# Side-chain swaps in a minibinder against a bacterial HEPN domain protein

The target was a bacterial HEPN domain-containing protein, possibly just one domain of it. Its site was almost entirely helical, with aliphatic and aromatic side chains interspersed with polar and charged ones.

Target sequence: MPPLDDHFKNSKERTGNAYEELHHWIDDNKIKAPEIHDLAKIHENIAYVHERWGEVAVQEFVLHIKEDLEHRLKENLQYFGLFK

The binder had 64 residues, with two helices joined by a loop.

Starting binder: SEREVKALKRRLMELAKKFFVFFKMPPLSIKEGHQLESLDRQVNEVVPELKRKEAEYAAELANN

Modelled complex:
């Protein structure tokens, strides 16, 4: 899993805002409510994020999830000696 | 066996290639989200089996 600091840095570089509260919310719910990372429910989560943090935060929410999934896949590939 | 390990590694690489296509795309539609979730689920099934088969193969070599 990429650390929250990586998500903060990426959001700040892209938008000028680290969106720390958003990224904490996403990761806090990973343990208690894994359906937040459930892409099948992405429409419901987008509406909540839009209302609470605004339109730009919706992009950052989707990118947070993609970054987590990509990082996990890269770690698995490295573990098996498959990543270049 | 070594053949089984190689087959699982090939499967994982094919899933990874499909997965990384989505990483290069703009923000996902709901349809693309379901496809990405399906790929992620398949990876999560392959990884434990590959670990298990690698352990079995290493144990076979140690017993020789």
């Amino acid at each position: 899993m990429p650390p929250l600091d990586d998500h903060f840095k990426n959001s700040k570089e892209r938008t000028g805002n680290a969106y720390e509260e958003l990224h904490h919310w996403i990761d806090d719910n990973k343990i208690k409510a894994p359906e937040i990372h459930d892409l099948a429910k992405i429409h419901e989560n987008i509406a909540y994020v839009h209302e609470r943090w605004g339109e730009v935060a919706v992009q950052e929410f989707v990118l947070h999830i993609k970054e987590d999934l990509e990082h996990r896949l890269k770690e698995n590939l490295q573990y098996f000696g498959l990543f270049k | 066996s070594e053949r089984e390990v190689k087959a699982l590694k090939r499967r994982l690489m094919e899933l990874a290639k499909k997965f990384f296509v989505f990483f290069k795309m703009p923000p996902l539609s709901i349809k693309e989200g379901h496809q990405l979730e399906s790929l992620d689920r398949q990876v999560n099934e392959v990884v434990p089996e590959l670990k298990r088969k690698e352990a079995e193969y290493a144990a076979e070599l140690a017993n020789n």

Every structure here, and every gain, loss or tie, was estimated by computation rather than measured. Each mutant was built on and compared with the parent sequence, meaning the best design up to that point.

## 1. Serine in place of Leu12

With serine in place of Leu12, the binder was predicted to come out far behind the parent sequence. Leu12, in the first helix, had rested against the target's Leu77 and Phe80, and the mutant could not be placed reliably. A small polar side chain probably left that greasy patch uncovered.

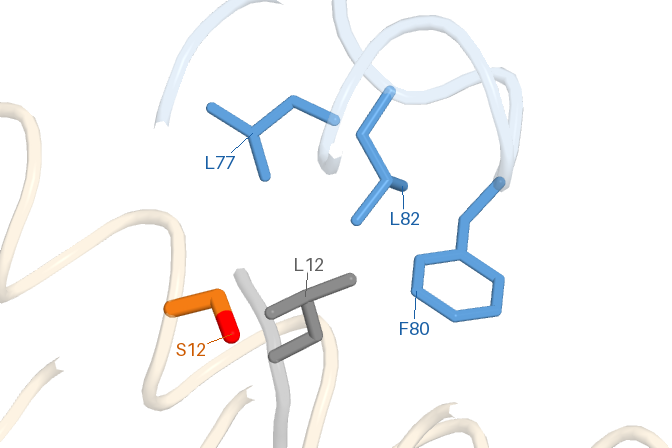
Serine (orange) in place of Leu12 (gray), with target residues Leu77, Phe80 and Leu82 in blue. The close-ups each come from a single predicted structure, whose polar contacts are dashed; the text goes by what most predictions agree on, which may be fewer bonds.

## 2. Glutamate in place of Leu50

The mutant with glutamate in place of Leu50 seemed, as modelled, to bind less strongly than the parent. Leu50 had reached the target's Phe80 from the second helix. No dependable binding mode emerged, but a carboxylate would presumably be a poor partner for that ring.

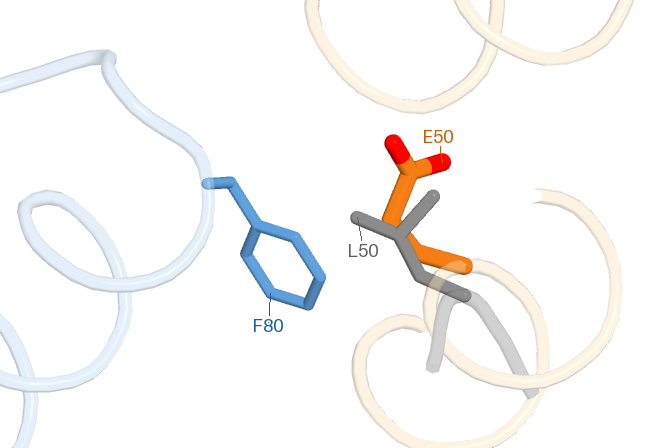
Glutamate in place of Leu50, beside target Phe80.

## 3. Alanine in place of Leu12

Bearing alanine in place of Leu12, the binder had lower predicted affinity. Its position on the target was uncertain. Alanine is nonpolar and suits a helix, so the likely problem was that it lacked leucine's reach toward target Leu77 and Phe80.

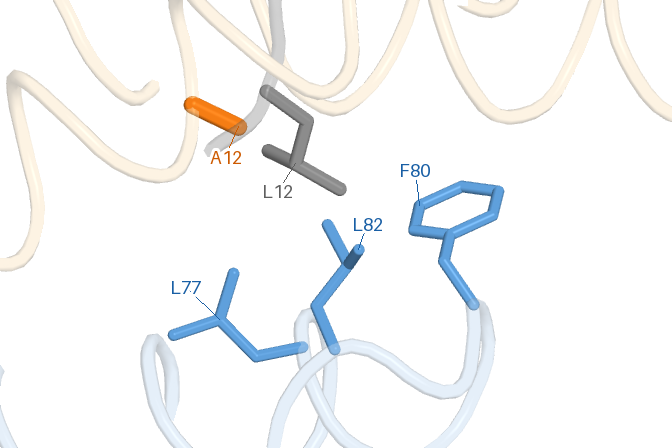
Alanine in place of Leu12, with target Leu77, Phe80 and Leu82.

## 4. Isoleucine in place of Met13

Isoleucine in place of Met13 was expected to come out level with the parent if tested. Both side chains leaned from the first helix onto Leu82 in a target loop, which apparently accepted either hydrophobic shape. The parent kept its methionine.

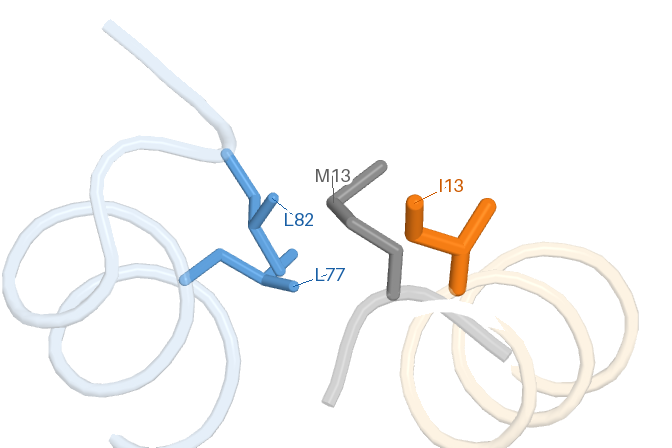
Isoleucine in place of Met13, near target Leu77 and Leu82.

## 5. Histidine in place of Phe23, tyrosine in place of Leu50

Histidine in place of Phe23, together with tyrosine in place of Leu50, appeared to weaken computed binding. In the parent, Phe23 lay against target Glu70 at the end of the first helix, and Leu50 against target Phe80. Both swaps added polarity, but the mutant had no trustworthy placement, and neither could be blamed individually.

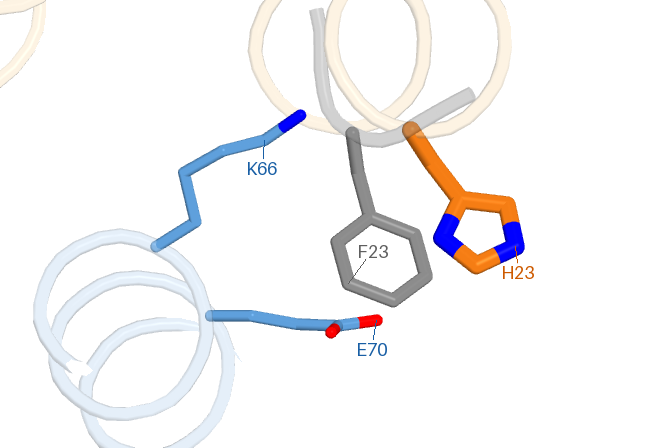
Histidine in place of Phe23, overlaid on the parent's pose, with target Lys66 and Glu70.

## 6. Glutamate in place of Leu12

Carrying glutamate in place of Leu12, the binder was predicted to bind less strongly. Again no convincing complex formed. All three replacements pointed to a need for leucine's hydrophobic bulk against target Leu77 and Phe80, though the contacts did not explain why serine fared worst.

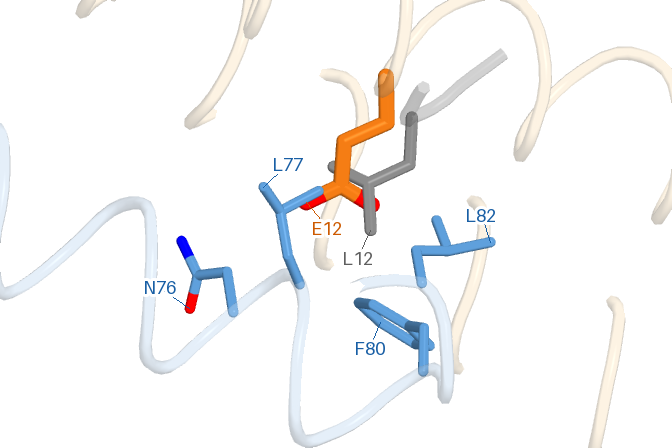
Glutamate in place of Leu12, with target Asn76, Leu77, Phe80 and Leu82.

## 7. Threonine in place of Lys51

Threonine in place of Lys51 was predicted to finish about even with the parent. The lysine had stretched from the second helix across target Tyr79 and Phe80, whereas threonine only grazed the latter. The binder's Glu37 meanwhile picked up target Leu39. Either the lysine's packing mattered little or its loss was offset, and the swap was not kept.

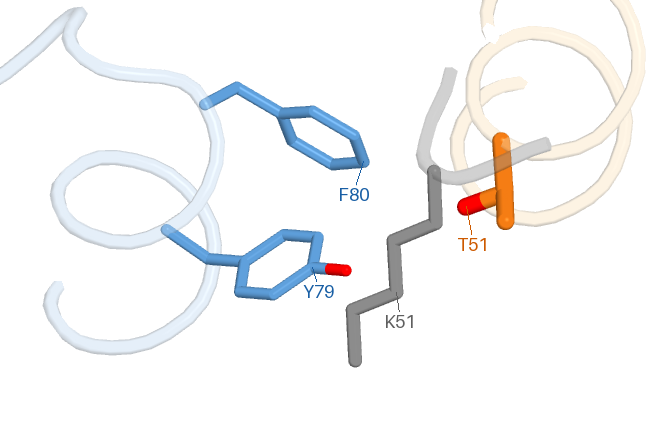
Threonine in place of Lys51, beside target Tyr79 and Phe80.

## 8. Arginine in place of Phe19, methionine in place of His34

With arginine in place of Phe19 and methionine in place of His34, modelled binding seemed about as strong as the parent's. Phe19, in the first helix, had covered target Leu69 and Leu73; arginine kept Leu73 and formed a salt bridge to target Glu70. In the second helix, methionine reached target Leu39 and Ile42, where histidine had made no lasting contact.

The binder also shifted. Its Pro26 and Leu28 met target Leu63, Leu28 made a backbone hydrogen bond to target Gln59, and its Phe20 left target Leu73, Lys74 and Leu77. Gains and losses may have cancelled, and neither swap was retained.

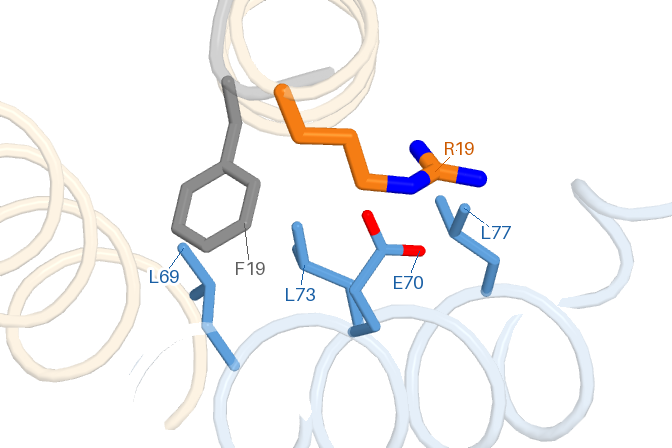
Arginine in place of Phe19, with target Leu69, Glu70, Leu73 and Leu77.

## 9. Methionine in place of Phe20

Bearing methionine in place of Phe20, the binder had essentially unchanged predicted affinity. The first-helix ring had touched target Glu70, Leu73, Lys74 and Leu77. Methionine merely brushed Leu73, which also lost contact with the binder's Val43. The ring apparently contributed less than its footprint suggested, but it stayed in the parent.

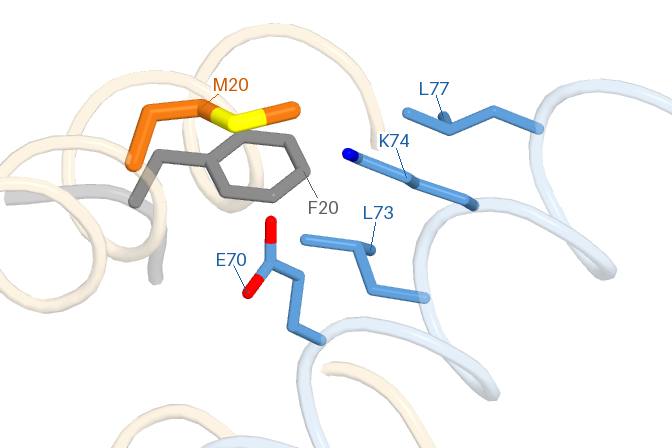
Methionine in place of Phe20, with target Glu70, Leu73, Lys74 and Leu77.

## 10. Phenylalanine in place of Gly33, isoleucine in place of His34

Phenylalanine in place of Gly33 plus isoleucine in place of His34 was expected to come out ahead of the parent. These second-helix positions had offered little beyond glycine's glancing contact with target Leu39. Now the ring settled against target Ile42, Val62 and Ile65, and isoleucine covered Leu39. Target Lys66 gained packing from the binder's Leu36 but lost a backbone hydrogen bond with its Met25.

Burying more hydrophobic surface probably helped, though this mutant could not divide the credit. Both swaps entered the parent sequence.

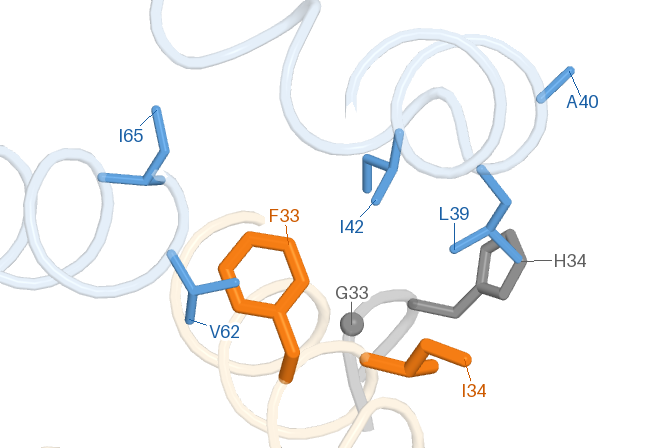
Phenylalanine in place of Gly33 and isoleucine in place of His34, with target Leu39, Ile42, Val62 and Ile65.

## 11. Leucine in place of Glu37

The mutant with leucine in place of Glu37 seemed, by prediction, to bind far more strongly than its parent. Glutamate, a helical turn beyond Phe33, had lain against target Ile36. Leucine kept that contact, added target His37 and Ile42, and made a backbone hydrogen bond to the histidine, which also hydrogen-bonded to the binder's Asp40. Leucine likely extended the hydrophobic cluster without the cost of burying a charge, and it was carried forward.

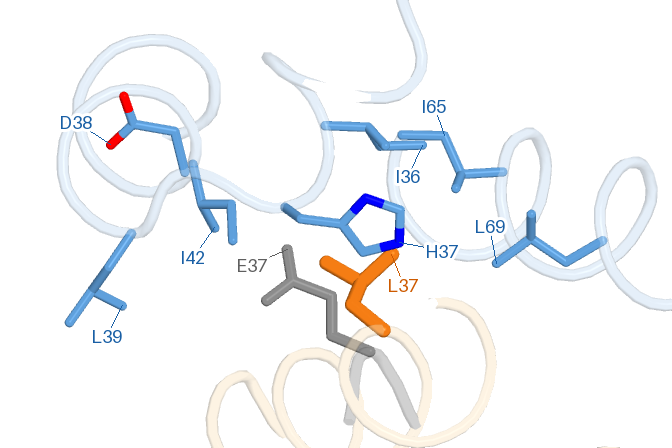
Leucine in place of Glu37, with target residues including Ile36, His37 and Ile42.

## 12. Valine in place of Leu36

With valine in place of Leu36, the binder lost predicted affinity. Leucine had reached from the second helix to target Lys66, while valine only skimmed target Leu69. Lys66 also lost packing from the binder's Phe23, though it gained a backbone hydrogen bond with Phe22. Valine's shorter reach and lower helix propensity could both have contributed.

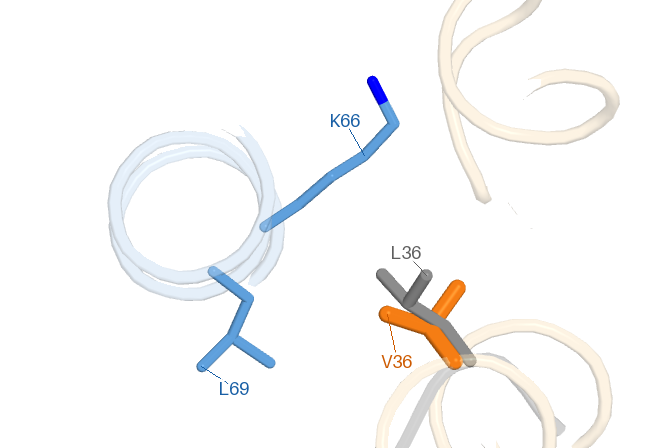
Valine in place of Leu36, near target Lys66 and Leu69.

## 13. Glutamate in place of Phe23

Glutamate in place of Phe23 was expected to tie with the parent if tested. Phe23 had rested on target Lys66 and Glu70, with a backbone hydrogen bond to the lysine. Glutamate instead formed a salt bridge with target Lys74 while sitting near the like-charged Glu70. The attraction plausibly balanced the repulsion and lost packing, and phenylalanine stayed.

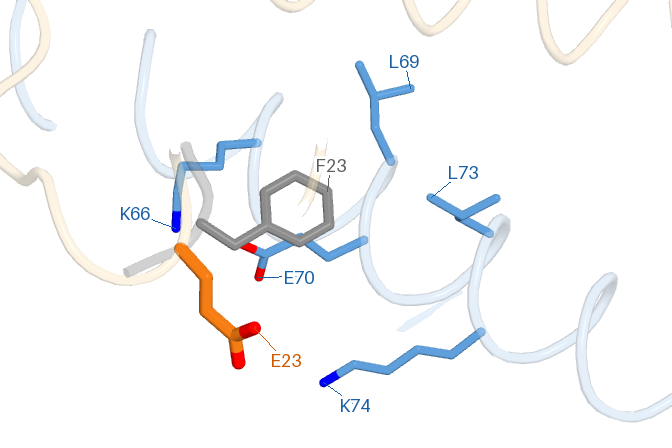
Glutamate in place of Phe23, with target residues including Lys66, Glu70 and Lys74.

## 14. Leucine in place of Ala16

Leucine in place of Ala16 appeared to make modelled binding far weaker. Both residues faced target Leu73 and Leu77 from the first helix, but neighbouring contacts changed. The binder's Phe20 lost target Leu73 and Lys74, and its Phe23 stopped packing against target Lys66. Its Leu12 gained target Leu82, and its Phe22 a backbone hydrogen bond to Lys66. The extra bulk probably disturbed a close fit between helices.

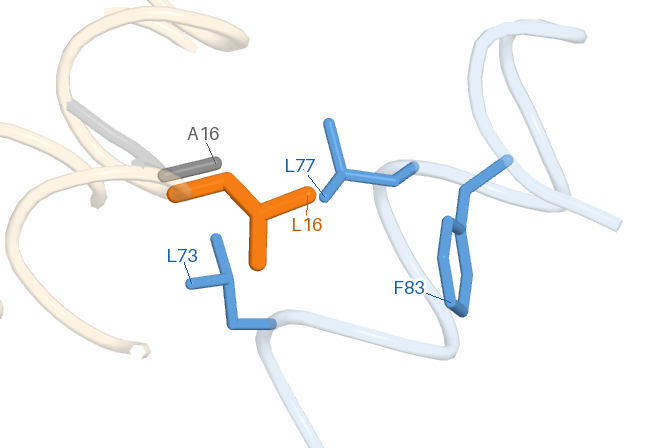
Leucine in place of Ala16, with target Leu73, Leu77 and Phe83.

## 15. Arginine in place of Pro27

Bearing arginine in place of Pro27, the binder was predicted to bind more strongly. This loop position touched target Gln59 both before and after, so its own contacts did not explain the gain. The binder's Met25 recovered its backbone hydrogen bond to target Lys66, its Phe23 traded packing against that lysine for target Leu73, and its Phe20 lost target Leu73 and Lys74. Removing proline's constraint may have let the loop settle differently. The swap was kept.

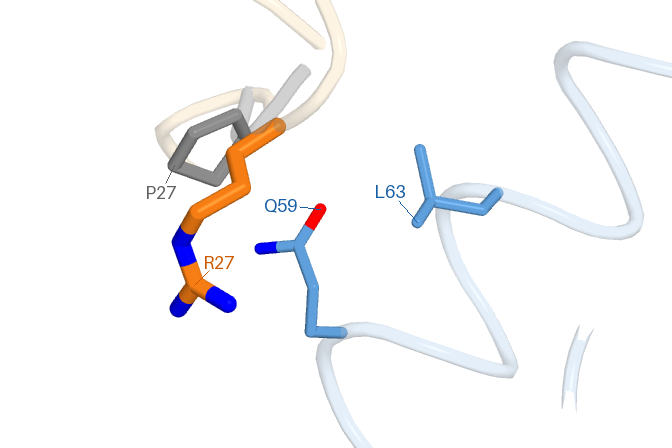
Arginine in place of Pro27, near target Gln59 and Leu63.

## 16. Valine in place of Phe33

Valine in place of Phe33 was predicted to fall far behind the parent. It still touched target Ile42 and Val62 but no longer reached Phe61 or Ile65. The binder's Leu37 also lost target Ile36, Ile42 and its backbone hydrogen bond to His37, while gaining target Leu69. The large ring thus seemed both to fill this patch and to hold Leu37 in position.

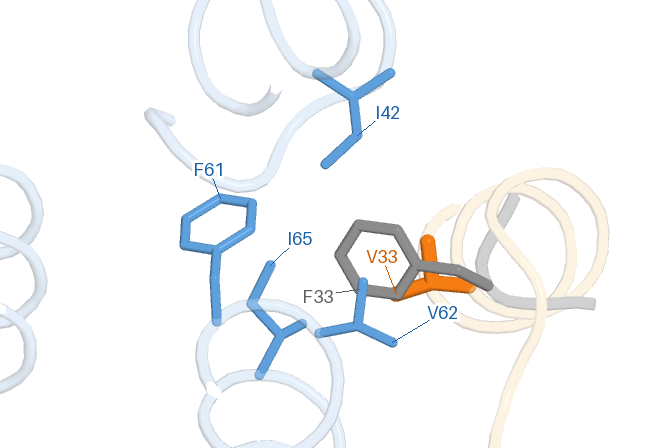
Valine in place of Phe33, with target Ile42, Phe61, Val62 and Ile65.

## The final design and what the target wants

The best design was mutant 15, predicted to be far better than the start. It carried arginine in place of Pro27, phenylalanine in place of Gly33, isoleucine in place of His34 and leucine in place of Glu37, and its interface was modelled with confidence.

Final binder: SEREVKALKRRLMELAKKFFVFFKMPRLSIKEFIQLLSLDRQVNEVVPELKRKEAEYAAELANN

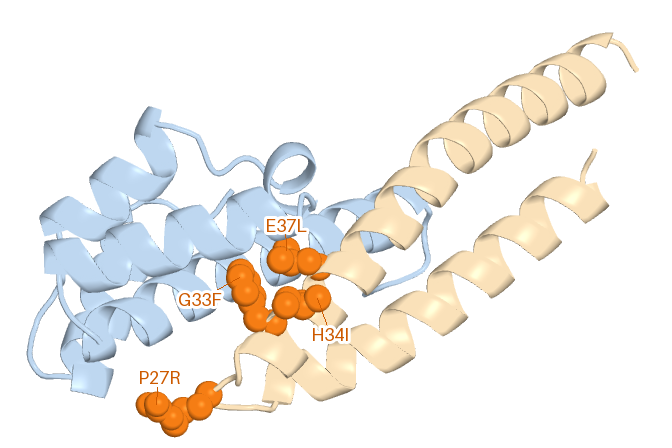
The final complex, with the target pale blue, the binder pale orange and side chains that differ from the start as orange spheres.

The predictions favored hydrophobic coverage at both ends of the site. At one end, that meant a large ring at binder position 33 against target Ile42, Phe61, Val62 and Ile65, and leucine at 37 against target Ile36 and His37. The binder's Ile34 joined this cluster, although its contribution was never isolated. At the other end, they favored leucines at binder positions 12 and 50 around target Phe80, and a small residue at 16 facing target Leu73 and Leu77.

Elsewhere on the binder, they preferred leucine to valine at 36 and arginine to proline at 27, while positions 13, 20, 23 and 51 tolerated the single swaps tried. They argued against shrinking positions 12, 33 or 36, putting a negative charge at 12 or 50, and crowding position 16.